Side-chain requirements for a minibinder against a DUF4440 domain

An exposed β-sheet poses a mixed chemical problem: a binder must cover nonpolar side chains while accommodating the charged and hydrogen-bonding groups among them. Here the sheet belonged to a DUF4440 domain-containing protein from Trichinellida, and the binder was a 65-residue pair of helices. All structures and binding effects were model predictions, which experiments might not reproduce.

Target sequence: MSNIETELRARNAQMAKAVREGNATAVANIYAEDCHFMPHSMQPTVGRKAVEAYMKQDFNEGVKMATVQSDEVHAMGDFAFQRGTYKLDGNRGPETGAYVYIWKKIGAEWYIYIDCFNVIQQASG

Starting binder: MSREERREEMEEFIERIREALEQEIESQAENGEDAEDFEEAADEALDLLEELFEEEFERELEEEE

Predicted complex (target, then binder):
Amino acid sequence: MSNIETELRARNAQMAKAVREGNATAVANIYAEDCHFMPHSMQPTVGRKAVEAYMKQDFNEGVKMATVQSDEVHAMGDFAFQRGTYKLDGNRGPETGAYVYIWKKIGAEWYIYIDCFNVIQQASG
Amino acid sequence: MSREERREEMEEFIERIREALEQEIESQAENGEDAEDFEEAADEALDLLEELFEEEFERELEEEE
């Protein structure tokens, strides 16, 4: 049996690499084409393109790395729930927050279908 | 797996997620953060998931015919 935590960890690593490279398209490709994207204090949007645009803005504002700590994972068939904390870092200093991902397995790969997060500590500058 | 077992599995998954979100909201409050924004986003995420599961269940019923 595949280990859901191992599979999701690989996807999280791919996202972290894309952030270090400043590659908004690669970040967005971790998300499902019809994903629901719900960033802190913003109206929810649908679609991989909304994620790409958000990440481009983050990179323009100086974000250089992202790390994800996974606190809890549950799987049900082709869906998985992942919850934890994140840290963004870069030219503005660190930001930390909490997130929830609902993953959907499409074909052989897991994609983020719902992404909800909020900022706990904003970057200072 | 039967339809009833699948519905129960979906409901248990949603309930487990609800419990996890409630624990995270409590944790943020313990750290002195305003958890209101996260609570609002979490409620919306749960609503979306419930709608998704209801649509999947309804689609399965239509396919029986």
């Amino acid at each position: 049996m595949s280990n859901i935590e191992t599979e999701l960890r690989a996807r999280n690593a791919q996202m972290a690499k894309a952030v270090r490279e400043g590659n908004a398209t690669a970040v967005a490709n971790i998300y499902a084409e019809d994903c629901h994207f719900m960033p802190h204090s913003m109206q929810p949007t649908v679609g991989r393109k909304a994620v790409e645009a958000y990440m481009k803005q983050d990179f323009n504002e100086g974000v250089k790395m992202a790390t994800v700590q996974s606190d809890e994972v549950h799987a049900m068939g082709d869906f998985a729930f992942q919850r934890g904390t994140y840290k963004l870092d870069g030219n503005r200093g660190p930001e930390t927050g909490a997130y929830v991902y609902i993953w959907k397995k499409i074909g052989a790969e897991w994609y983020i279908y719902i992404d909800c997060f909020n900022v706990i500590q904003q970057a200072s500058g | 797996m039967s339809r009833e077992e699948r519905r129960e599995e979906m409901e248990e998954f949603i309930e487990r997620i609800r419990e996890a979100l409630e624990q995270e909201i409590e944790s943020q409050a313990e750290n002195g953060e305003d958890a209101e924004d996260f609570e609002e986003a979490a409620d919306e995420a749960l609503d979306l998931l419930e709608e998704l599961f209801e649509e999947e269940f309804e689609r399965e019923l239509e396919e029986e015919e």

Each candidate was compared with the reference, the best design up to that point. The first, with isoleucine in place of Phe38 and arginine in place of Glu44, was predicted to be deleterious. These second-helix residues had lain against target Asn118 and grazed target Pro44, respectively. No reliable complex emerged, so neither swap could be singled out.

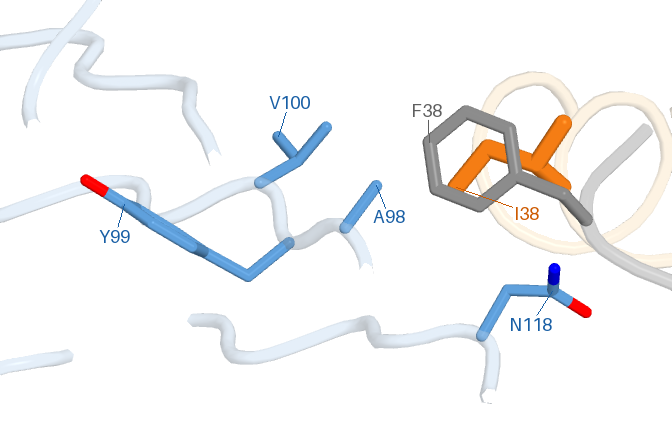
Isoleucine (orange) in place of binder Phe38 (gray), with target Ala98, Val100 and Asn118 in blue. Only one of the repeated predictions is pictured each time, with dashes for its possible hydrogen bonds; the text goes by what most predictions agree on, which may be fewer bonds.

Tyrosine in place of Phe38 was predicted to be neutral. Either ring rested on target Asn118, suggesting that the hydroxyl added little, and phenylalanine stayed.

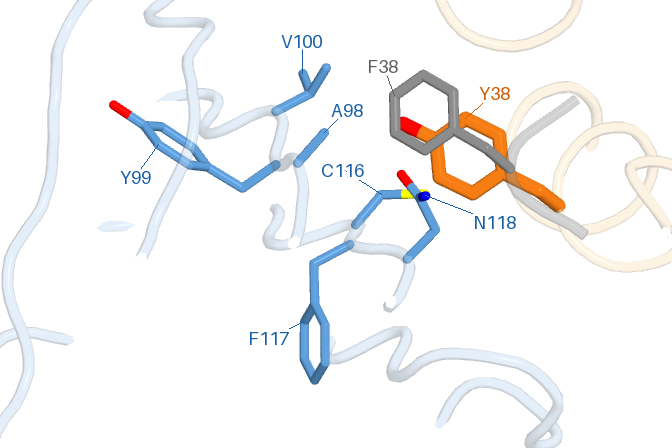
Tyrosine in place of Phe38, with target Phe117 and Asn118.

Arginine in place of Ala41, in the second helix, was predicted to strengthen binding and entered the reference. Alanine had scarcely reached target Met38 and Cys116. Arginine packed against both and hydrogen-bonded to the target backbone at Met38 and Phe117. Its hydrocarbon stem and polar tip probably suited a patch where nonpolar side chains adjoined available carbonyls.

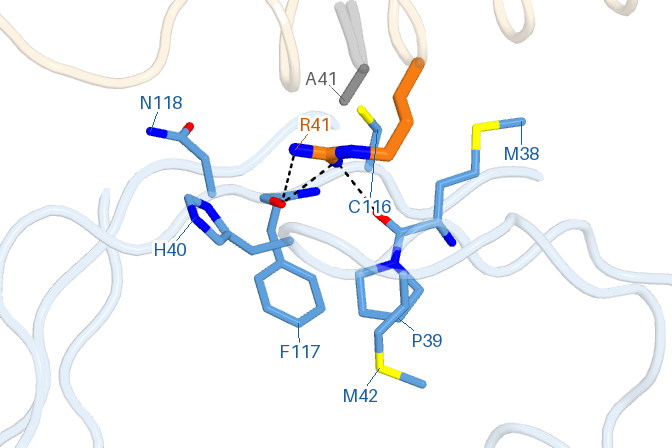
Arginine in place of Ala41, with target Met38, Cys116 and Phe117.

Histidine in place of Leu48 was computed to be unfavorable. Leucine had covered target His36, whereas this candidate could not be placed reliably. A flat, polar ring may have been a poor substitute for aliphatic packing.

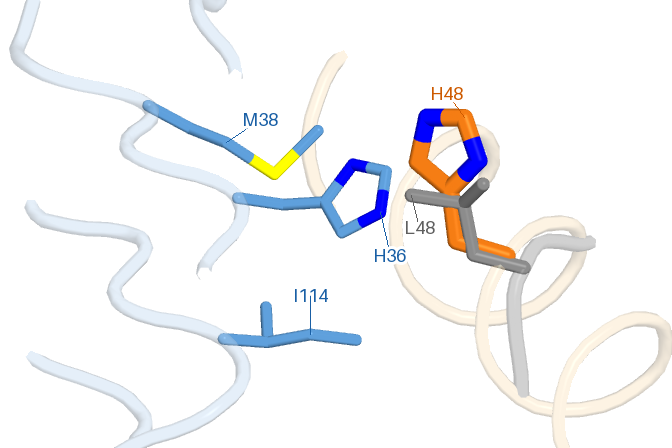
Histidine in place of Leu48, with target His36 and Ile114.

A candidate with alanine in place of Glu9, proline in place of Asp37 and lysine in place of Ala45 was predicted to be strongly deleterious. The original residues had contacted target Met76, the Ser41 backbone, and Met38 and Ile114, respectively; the new binding geometry was uncertain. Proline can disturb a helix and lysine is costly to bury, but neither explanation was tested alone.

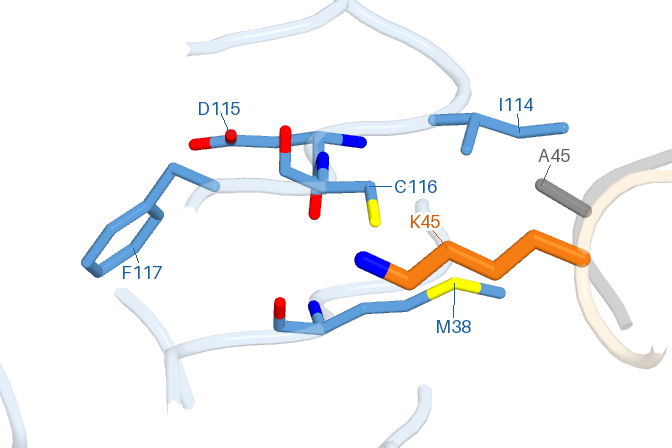
Lysine in place of Ala45, overlaid on the reference pose, with target Met38 and Ile114.

Valine in place of Ala45 was predicted to be beneficial and was retained. It preserved the contacts with target Met38 and Ile114 and added Cys116, while binder Phe38 reached target Val100 and binder Leu48 reached target Ile114. A little more nonpolar bulk apparently filled space that alanine had left open.

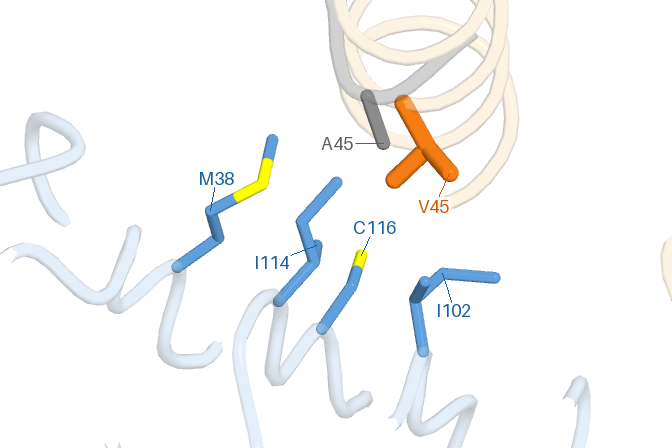
Valine in place of Ala45, with target Met38, Ile114 and Cys116.

In the first helix, alanine in place of Glu9, leucine in place of Arg16 and phenylalanine in place of Glu24 were together predicted to weaken binding. Alanine only brushed target Met76, and leucine met target His74 without arginine's hydrogen bond. Phenylalanine lay against target Arg83 and Ala98 but gave up the salt bridge to Arg83. The new packing may not have repaid these losses.

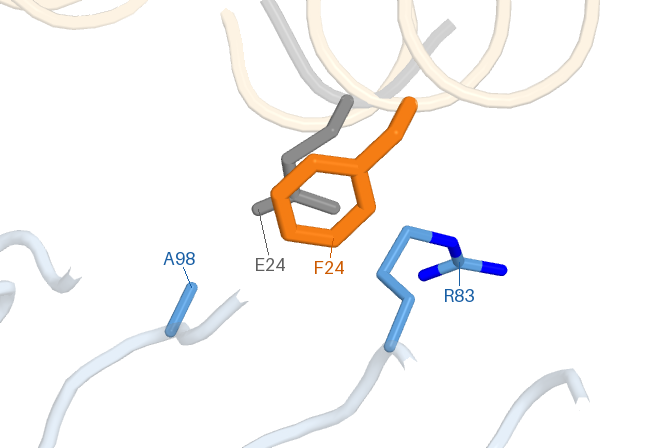
Phenylalanine in place of Glu24, with target Arg83 and Ala98.

Isoleucine in place of both Arg16 and Leu48, with glutamine in place of Asp37, was computed to be favorable, and all three swaps were kept. Ile16 still packed against target His74, and Ile48 against target His36 and Ile114, while hydrogen bonds to target His74 and the Ser41 backbone disappeared. Those bonds therefore seemed dispensable. New packing of binder Leu21 on target Phe81 and binder Arg41 on target Pro44 may have helped.

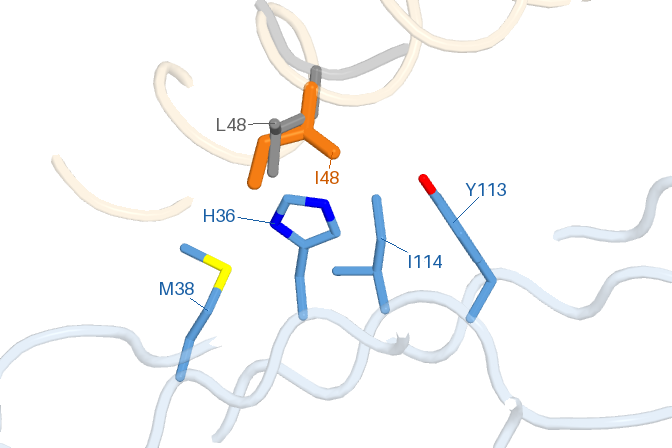
Isoleucine in place of Leu48, with target His36 and Ile114.

Weaker binding was predicted for threonine in place of Gln37 combined with alanine in place of Phe53. Position 37 made only glancing contact either way, but Phe53 had covered target Met76 and Phe79, and alanine made no lasting contact. Uncovering that hydrophobic patch was the likelier cause.

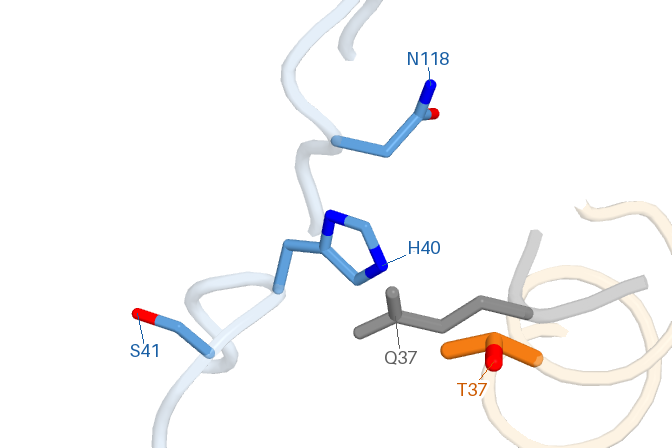
Threonine in place of Gln37, with target His40, Ser41 and Asn118.

Isoleucine in place of Phe13, paired with tyrosine in place of Arg41, was computed to be highly unfavorable. Phe13 had spanned target His74, Ala75, Met76, Phe79 and Ala80, and Arg41 had combined packing with a hydrogen bond to the target's Met42 backbone. No dependable pose remained, perhaps because both helices lost an anchor at once.

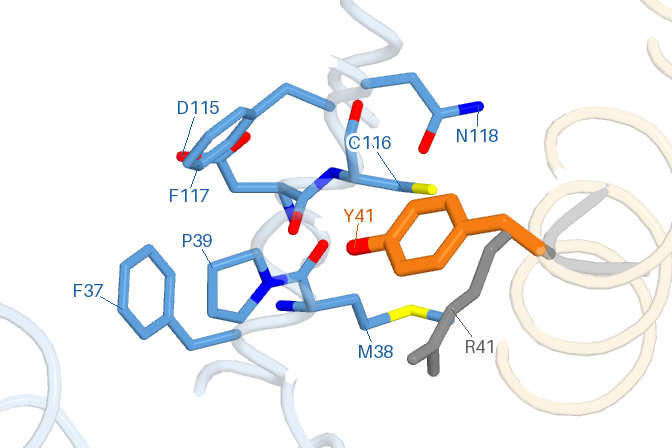
Tyrosine in place of Arg41, overlaid on the reference pose, with target Met38 and Cys116.

Lysine in place of Gln23 and leucine in place of Glu44 were jointly predicted to be beneficial and were carried forward. Neither residue at position 23 steadily engaged the target. Leucine kept glutamate's contact with target Met38 and extended it to Pro44, plausibly matching these nonpolar neighbors better than a carboxylate had.

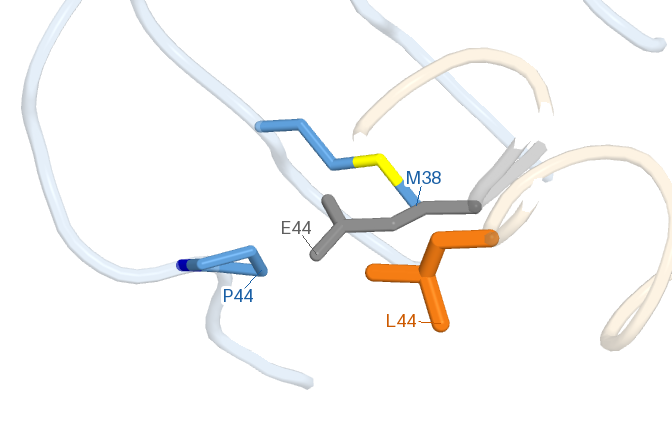
Leucine in place of Glu44, with target Met38 and Pro44.

Stronger binding was predicted with valine in place of Ile17 and glycine in place of Ala20, making this candidate the reference. Both old residues had rested on target Phe81; valine kept that contact and added target Ile102, while glycine only skimmed the surface. Binder Lys23 formed a salt bridge with target Glu72, though it also neared the positive target Arg83. Smaller side chains may have let the first helix settle differently on the sheet.

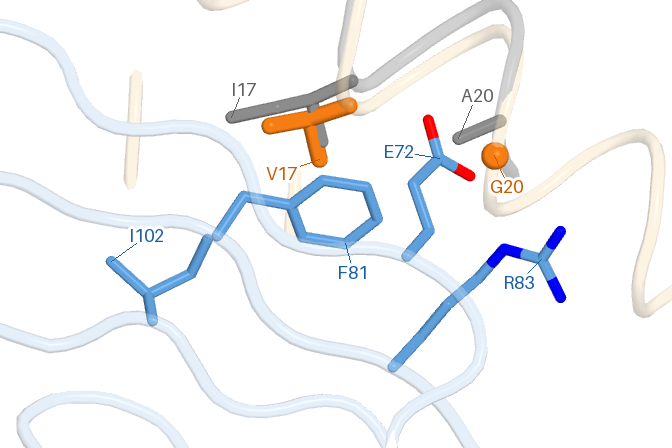
Valine and glycine in place of Ile17 and Ala20, with target Phe81 and Ile102.

Isoleucine in place of Gln28, together with arginine in place of Glu62, was computed to be favorable, and both were adopted. Where glutamine had merely grazed target Asn118, isoleucine packed across Ala98, Asn118 and Ile120. Position 62 had no persistent target contact before or after, so the broader packing was the more plausible contributor.

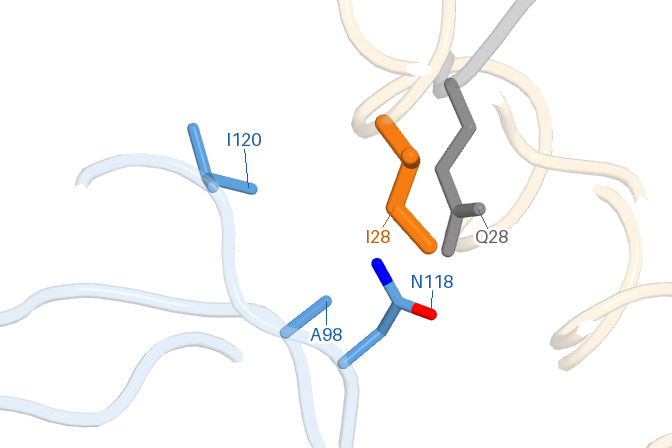
Isoleucine in place of Gln28, with target Ala98, Asn118 and Ile120.

Serine in place of Gly20 was predicted to be deleterious. Unlike glycine, it hydrogen-bonded to target Glu72 and Arg83 and pressed against Phe81, but binder Val17 lost target Ile102. The new bonds may not have offset crowding or the cost of stripping water from polar groups.

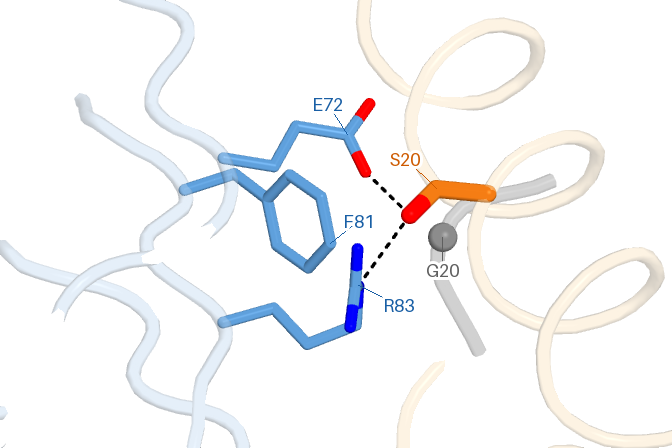
Serine in place of Gly20, with target Glu72, Phe81 and Arg83.

The combination of threonine in place of Ile16 and phenylalanine in place of Leu52 was predicted to weaken binding. Threonine still met target His74, and phenylalanine added target Lys104 to leucine's partners, Phe79 and Tyr113. These local contacts did not explain the result, although the first helix lost some packing on target Met76, Ala98 and Ile120.

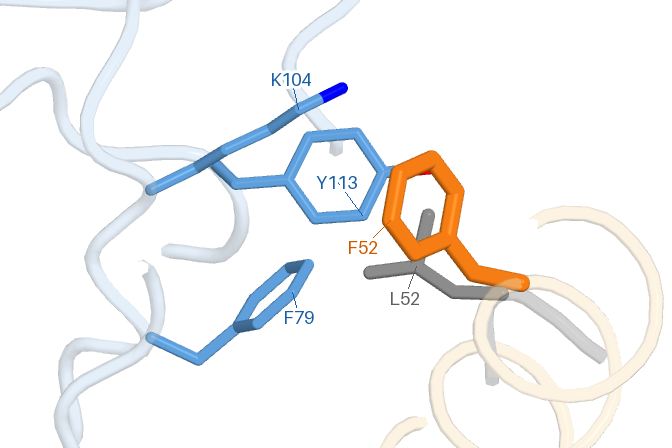
Phenylalanine in place of Leu52, with target Phe79, Lys104 and Tyr113.

Methionine in place of Ile16 with arginine in place of Phe53 was predicted to be severely deleterious. Methionine kept target His74 and reached Met76, but arginine found no stable partner, forfeiting the ring's contacts with target Met76 and Phe79. As with alanine earlier, this suggested a need for hydrophobic bulk at position 53, though neither swap was isolated.

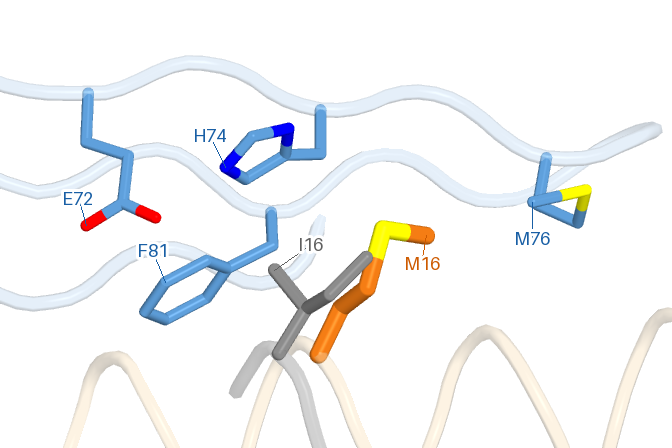
Methionine in place of Ile16, with target His74 and Met76.

Aspartate in place of Glu24 and leucine in place of Phe53 were predicted to be neutral as a pair, leaving the reference unchanged. Aspartate preserved the salt bridge to target Arg83, and leucine still covered target Met76 and Phe79. Chemical character apparently mattered more here than exact shape.

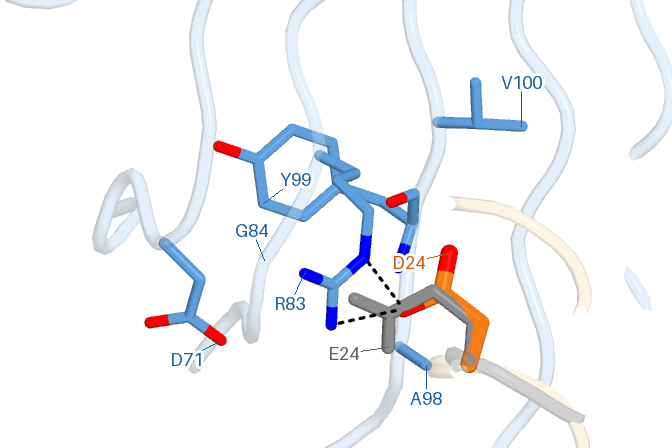
Aspartate in place of Glu24, with target Asp71, Arg83 and Ala98.

Methionine in place of Leu21 with glutamine in place of Lys23 was computed to make little difference and was not retained. Methionine took over the contact with target Val100. Glutamine stayed against target Arg83 without lysine's like charge, to no evident advantage.

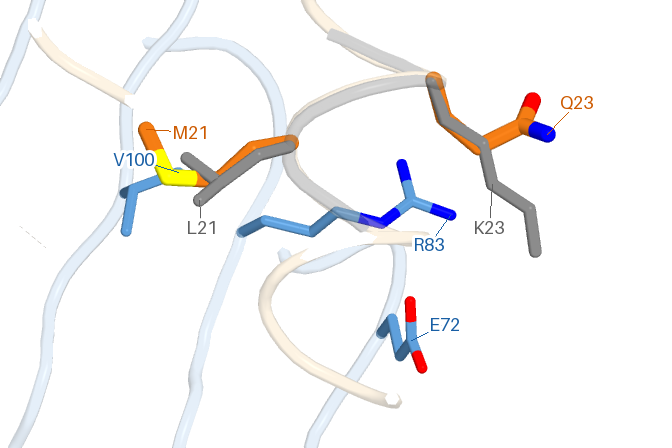
Methionine and glutamine in place of Leu21 and Lys23, with target Arg83 and Val100.

The best design overall was the reference established when Ile28 and Arg62 joined Ile16, Val17, Gly20, Lys23, Gln37, Arg41, Leu44, Val45 and Ile48. Its interface was modelled with confidence, and it was predicted to bind far better than the starting design.

Final binder: MSREERREEMEEFIEIVREGLEKEIESIAENGEDAEQFEERADLVLDILEELFEEEFERELREEE

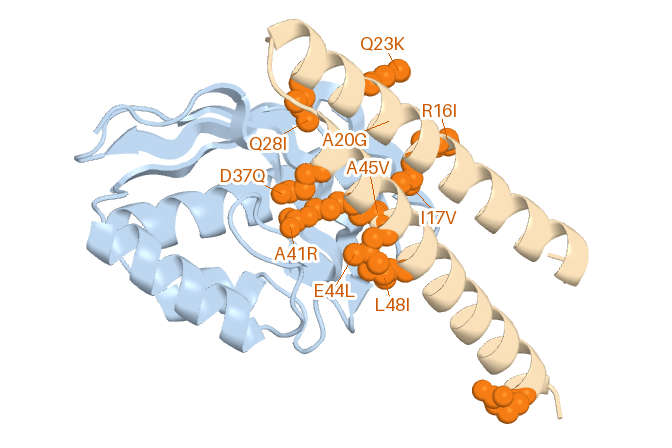
The final complex, with the target pale blue, the binder pale orange and changed side chains as orange spheres.

Taken together, the predictions favored broad hydrophobic coverage from both helices. Binder Phe13, Leu52 and a large nonpolar residue at 53 covered the region around target Met76 and Phe79. Aliphatic residues at 44, 45 and 48 suited the surface around target Met38 and Ile114, while binder Val17, Leu21 and Ile28 extended the packing from target Phe81 to Ile120. The favored polar residues were an arginine at 41 reaching the target backbone and an acid at 24 facing target Arg83, and position 20 did best with minimal bulk. The predictions disfavored serine at 20 and histidine at 48 and, less certainly because the swaps came in combination, lysine at 45, proline at 37, alanine or arginine at 53, and loss of the rings at 13 or 38.